Side-chain swaps in an antibody Fv against a bacterial MmcQ/YjbR family protein

The target was a bacterial DNA-binding protein of the MmcQ/YjbR family, possibly a single domain of it: MTGRQNKSRTRTRKTEPVGIETVREIALALPGVEEGLSSGCPTFRVRGKIVAKLHRDGDSLLIKIDYLKRDILTNADPETFYVTDFYSCYPMVFVRLARVSRDVLRDLLVAAWRIEAPKRLVETYEGLKTDV

The starting binder was an antibody Fv: VH: EVQLVESGGGLVQPGGSLRLSCATSGYISPNLWKHWMRQAPGKGLEWVAGIIPFRDITSYADSVKGRFTISVDKSKNTLYLQMNSLRAEDTAVYYCARLEPDPNGDIFEFRYVWGQGTLVTVSS VL: DIQMTQSPSSLSASVGDRVTITCRASQDTDDPFNWYQQKPGKAPKLLIYYTDNLESGVPSRFSGSGSGTDYTLTISSLQPEDFATYYCQQFHSYRLTFGAGTKVEIK

Residues are numbered sequentially along each chain. Binder residues carry the prefix VH or VL, and residues without a prefix belong to the target. All structures and binding outcomes described here were computed, and none was measured.

The site centred on a helical stretch, D85 to C89, and the loop residue Y90. VH CDR-H2 lay against C89 and Y90, while CDR-H3 covered F86, Y87, Y90, I50 and M92 and reached the polar S38, S39 and R45. The VL loops met D85, F86 and S88, along with H55 and R56 in a nearby loop. Each round altered the best design so far, called the template, and was judged against it.

In round 1, VH E109Y/VL S93D, applied to the starting Fv, yielded a far looser predicted binder. VH E109 had hydrogen-bonded to S38 and S39, and VL S93 to D85. The variant could not be placed on the target with confidence, so its contacts were unknown. An aspartate beside D85 might have been repelled, and a tyrosine might have crowded the serines, but neither swap was tested alone. The template was kept.

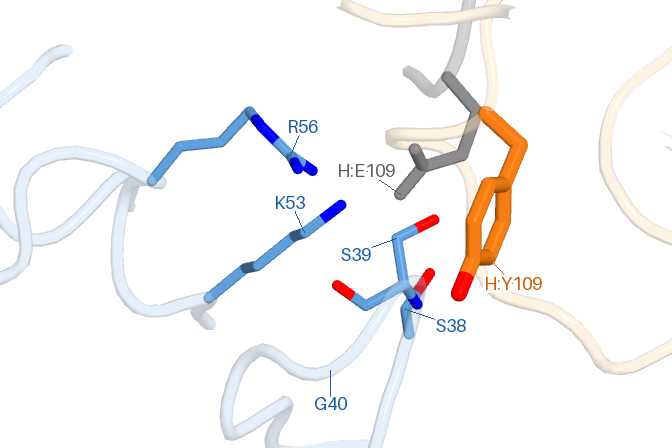
VH E109Y is laid onto the earlier pose near S38, S39 and K53, with the old side chain gray, the new one orange and target residues blue. The close-ups each come from a single predicted structure, whose polar contacts are dashed; the description keeps to bonds found in a majority of the models.

In round 2, the VH N31K/N104E variant looked like a better binder than the template in the prediction. At VH 31 in CDR-H1, the hydrogen bond to Y90 came from the backbone and survived the swap. VH E104 in CDR-H3 rested against R45, as the asparagine had, and also reached G48. An acid beside an arginine plausibly helped, although the two shares could not be separated. Both swaps entered the template.

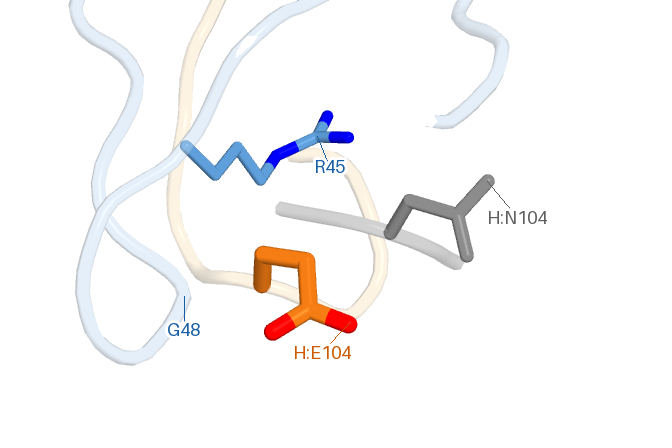
VH N104E is shown beside R45 and G48, with the old binder laid onto the new pose.

The computed outcome of round 3, VH L99D, was a complex of about the same stability. The CDR-H3 leucine had leaned on F86, whereas the aspartate only grazed F86 and Y90. Elsewhere, VH E109 gained a salt bridge to K53 and VL N53 drew away from S39. Either the leucine contributed little or the new bridge made up for it. The swap was not retained.

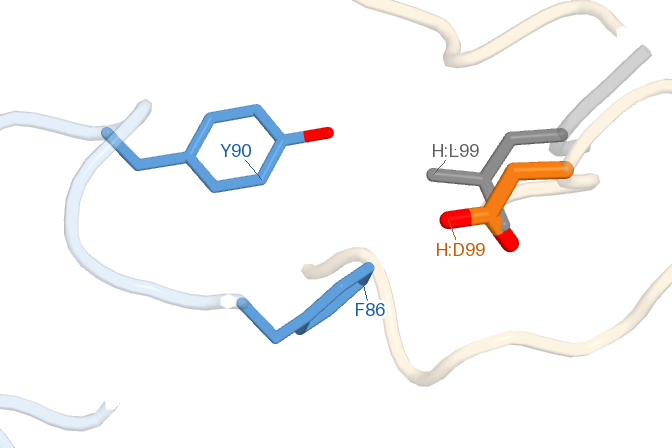
VH L99D is shown with F86 and Y90.

Round 4, VH F110L, was likely a large setback. This CDR-H3 phenylalanine had lain against F86, and the leucine touched both F86 and Y90. Other contacts appeared nearby, but VH K31 lost its bond to Y90, VH F54 left that ring, and VH R55 lost its bond to the C89 backbone. A branched side chain in place of a flat one may have unsettled the hold on C89 and Y90. The template stood.

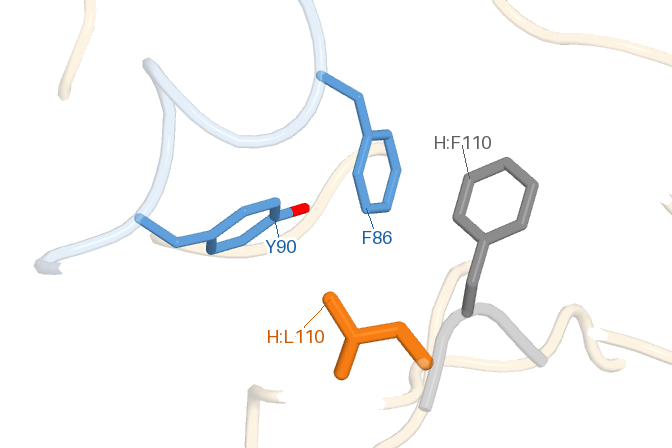
VH F110L is shown with F86 and Y90, with the old binder laid onto the new pose.

In round 5, VH W33F/F110I gave a much weaker predicted binder. VH F33 in CDR-H1 kept the tryptophan's contact with C89 and added F86, while VH I110 still met F86. VH F108 even gained a backbone hydrogen bond to Y87, so the contacts did not explain the decline. A branched residue at VH 110 was again suspect, but the smaller ring at VH 33 could also have mattered. Neither swap was kept.

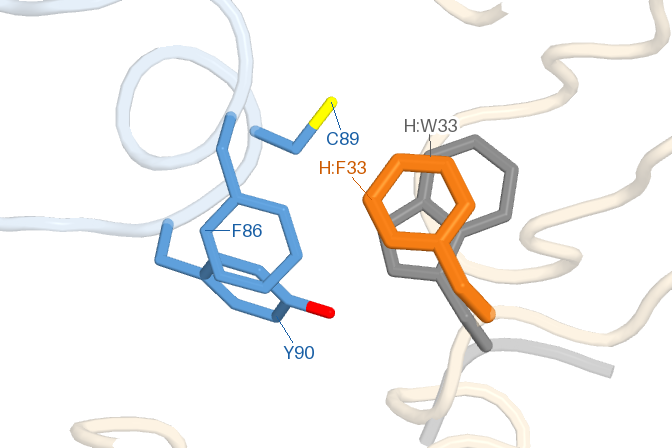
VH W33F is shown with F86, C89 and Y90.

In round 6, the VH F110G/VL D30N variant was modelled as a better binder than the template. The glycine gave up nearly all contact with F86. In CDR-L1, VL N30 preserved the aspartate's hydrogen bond to H55 and its contact with T84. Around the glycine, CDR-H3 changed partners: VH D102 traded a salt bridge with R45 for a hydrogen bond to S38, VH F108 bonded through its backbone to Y87, and VH E109 paired with K53. Glycine may have let the loop settle, though the lost charge at VL 30 could also have helped. Both swaps were carried forward.

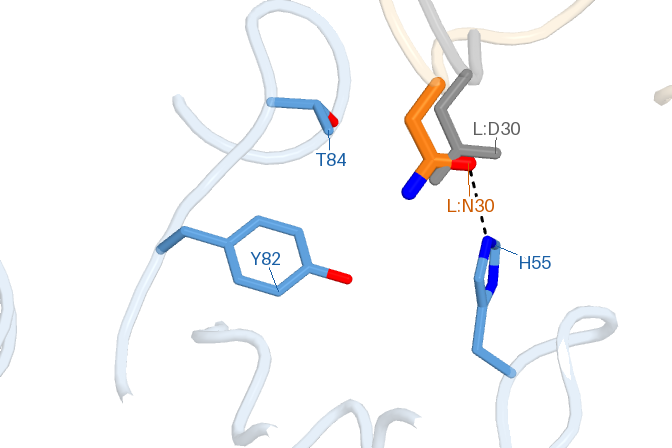
VL D30N is shown with H55, Y82 and T84.

The predicted outcome of round 7, VH F54A/VL Y94S, was a less stable complex. VH F54 in CDR-H2 had rested on Y90, and VL Y94 in CDR-L3 had covered D85 and C89 while hydrogen-bonding to S88. Neither small replacement kept a steady hold on the target. The loss of aromatic cover over the central stretch was the probable cause, although it could not be assigned to either ring. The template was unchanged.

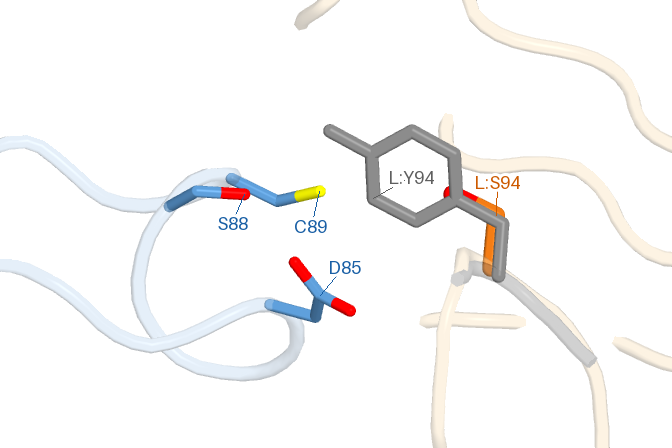
VL Y94S is shown with D85, S88 and C89.

Round 8, VH F108D, was likely a setback. This CDR-H3 ring had sat against F86 and Y90, with its backbone bonded to Y87. The aspartate merely brushed F86, and the bond disappeared. Neighbouring VH I107 shifted from I50 to Y90. A short, charged group is costly to bury and presumably could not replace a phenyl ring among aromatic side chains. The swap was discarded.

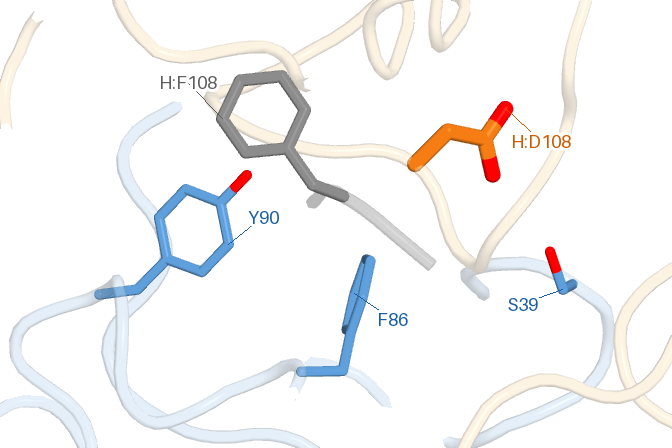
VH F108D is shown with S39, F86 and Y90.

In round 9, VL N30V produced a looser predicted binder. Valine still touched T84 but had no polar group to offer H55. The hydrogen bonds from VL H92 to D85 and from VH E109 to S38 were lost too. Since both aspartate and asparagine had bonded to H55, the position appeared to need a polar side chain. VL N30 stayed in the template.

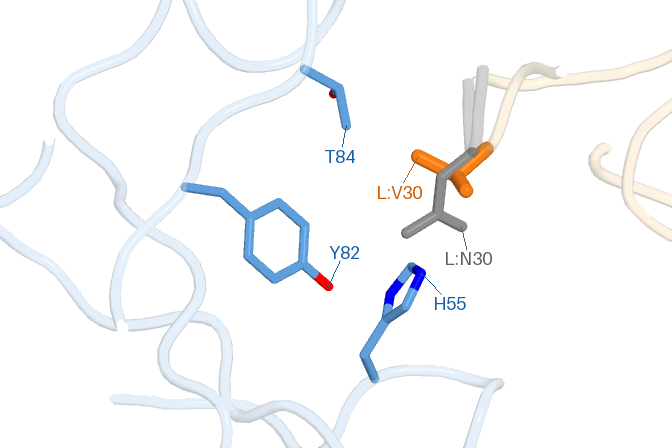
VL N30V is shown with H55, Y82 and T84.

In round 10, the VH D106Y/VL P32L variant looked far worse than the template in the model. VH D106 in CDR-H3 had lain against I50, but the tyrosine lay among K64, Y90, P91 and M92. In CDR-L1, VL P32 had rested on F86, whereas the leucine hardly reached H55 and T84. The whole Fv shifted, and VH R55 lost its bond to the S88 backbone. Either the added bulk or the loss of proline's rigidity could have displaced it. Both swaps were dropped.

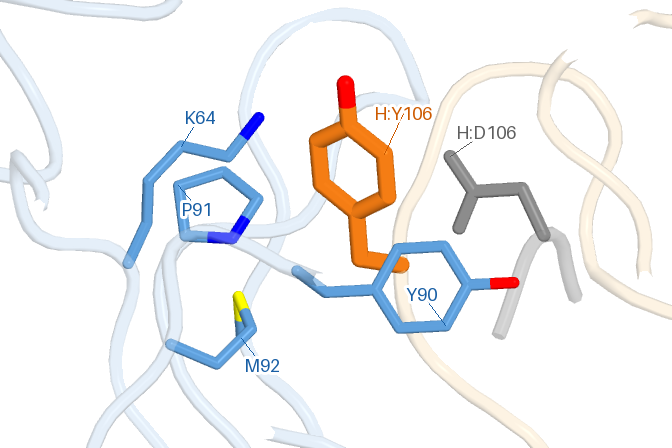
VH D106Y is shown with K64, Y90, P91 and M92, with the old binder laid onto the new pose.

The computed outcome of round 11, VH G110L, was a strongly destabilized complex. Leucine made scarcely more contact with F86 than glycine had, yet the pose moved. VH F54 again left Y90, and VH D102 lost S38. Leucine had now fared badly in place of both phenylalanine and glycine, which suggested that its shape, more than its size, disturbed the fit. The glycine remained.

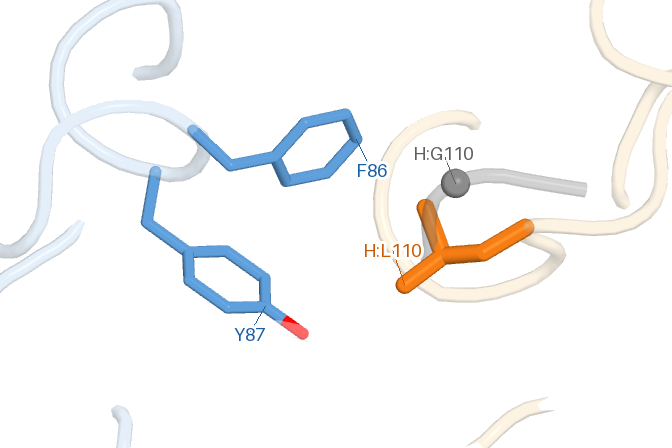
VH G110L is shown with F86 and Y87.

Round 12, VL N53D, was likely an improvement. The CDR-L2 asparagine had only skimmed S39 and R56, but the aspartate settled against S39 and hydrogen-bonded to it. A carboxylate is a good acceptor for a serine hydroxyl, and the nearby positive charge of R56 may have favored it further. Across the interface, VH W33 gained F86, VH F54 gained C89 and VH R55 bonded to Y67, while some CDR-H3 contacts lapsed. This variant became the template.

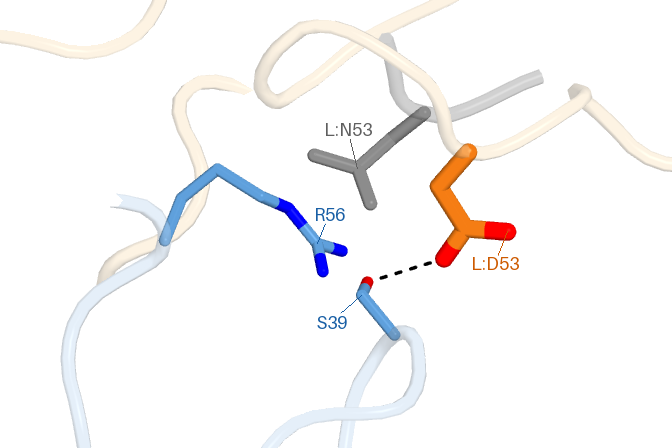
VL N53D is shown with S39 and R56.

In round 13, VH E109G yielded a binder predicted to be about equal to the template. The glutamate had touched S38, hydrogen-bonded to S39 and formed a salt bridge with K53, and glycine did none of this. VH D102 regained its bond to S38, which may have compensated. Polar contacts can also be worth little when they merely replace bonds to water. The template kept its glutamate.

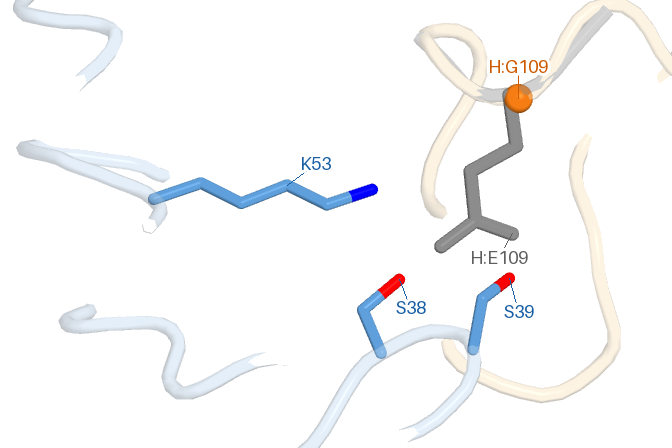
VH E109G is shown with S38, S39 and K53.

In round 14, the VH R55Y/VL Y49N variant looked like a far poorer binder in the prediction. Despite the positive charge of nearby R70, VH R55 in CDR-H2 had hydrogen-bonded to Y67 and to the backbone of S88 and C89. The tyrosine kept the C89 bond and leaned on C89 and Y90, while VH W33 lost C89 and VH F54 lost both residues. Framework position VL 49 only grazed S39 before and after. The contacts pointed toward the arginine, but the swaps were not separated, and neither was adopted.

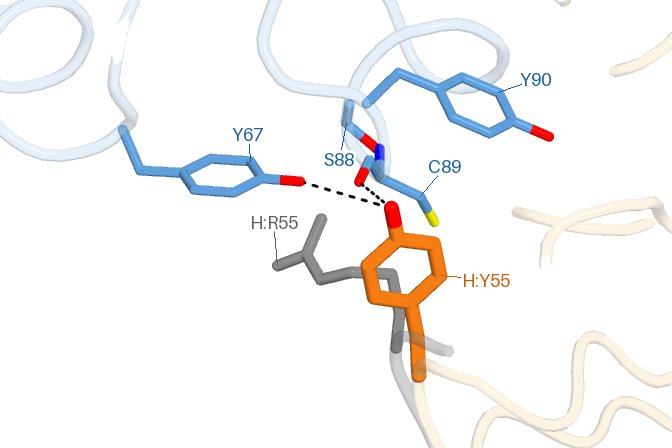
VH R55Y is shown with Y67, S88, C89 and Y90.

The best design overall was the round 12 template, carrying VH N31K/N104E/F110G and VL D30N/N53D. It was predicted to bind far better than the starting Fv, with a confidently modelled interface.

Its sequences were: VH: EVQLVESGGGLVQPGGSLRLSCATSGYISPKLWKHWMRQAPGKGLEWVAGIIPFRDITSYADSVKGRFTISVDKSKNTLYLQMNSLRAEDTAVYYCARLEPDPEGDIFEGRYVWGQGTLVTVSS VL: DIQMTQSPSSLSASVGDRVTITCRASQDTNDPFNWYQQKPGKAPKLLIYYTDDLESGVPSRFSGSGSGTDYTLTISSLQPEDFATYYCQQFHSYRLTFGAGTKVEIK

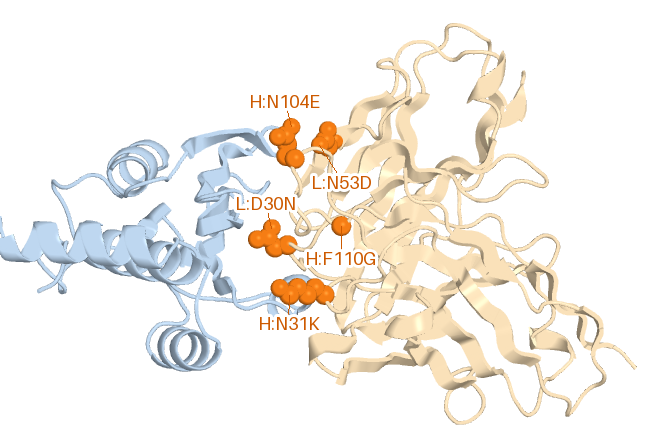
The whole final complex is shown with the target pale blue, the binder pale orange and the side chains that differ from the start as orange spheres.

For this target, the predictions favored aromatic cover over the stretch from D85 to Y90. The clearest case was VH F108, which in the best design lay among I50, L62, Y87, Y90 and M92. VH F54 and VL Y94 were supported as a pair. Around this core the models preferred hydrogen-bonding side chains: asparagine at VL 30 for H55, aspartate at VL 53 for S39 and, less certainly, arginine at VH 55 for Y67 and the S88 and C89 backbone. VH K31 with E104, and VH G110 with VL N30, were favored as combinations. VH L99 and E109 could each be replaced with little predicted effect, despite their contacts.

The predictions argued against leucine, and possibly isoleucine, at VH 110, an acid at VH 108 and a nonpolar residue at VL 30. Paired swaps also gave reason for caution with tyrosine at VH 106 or 109, the loss of VL P32, and an acid at VL 93 facing D85.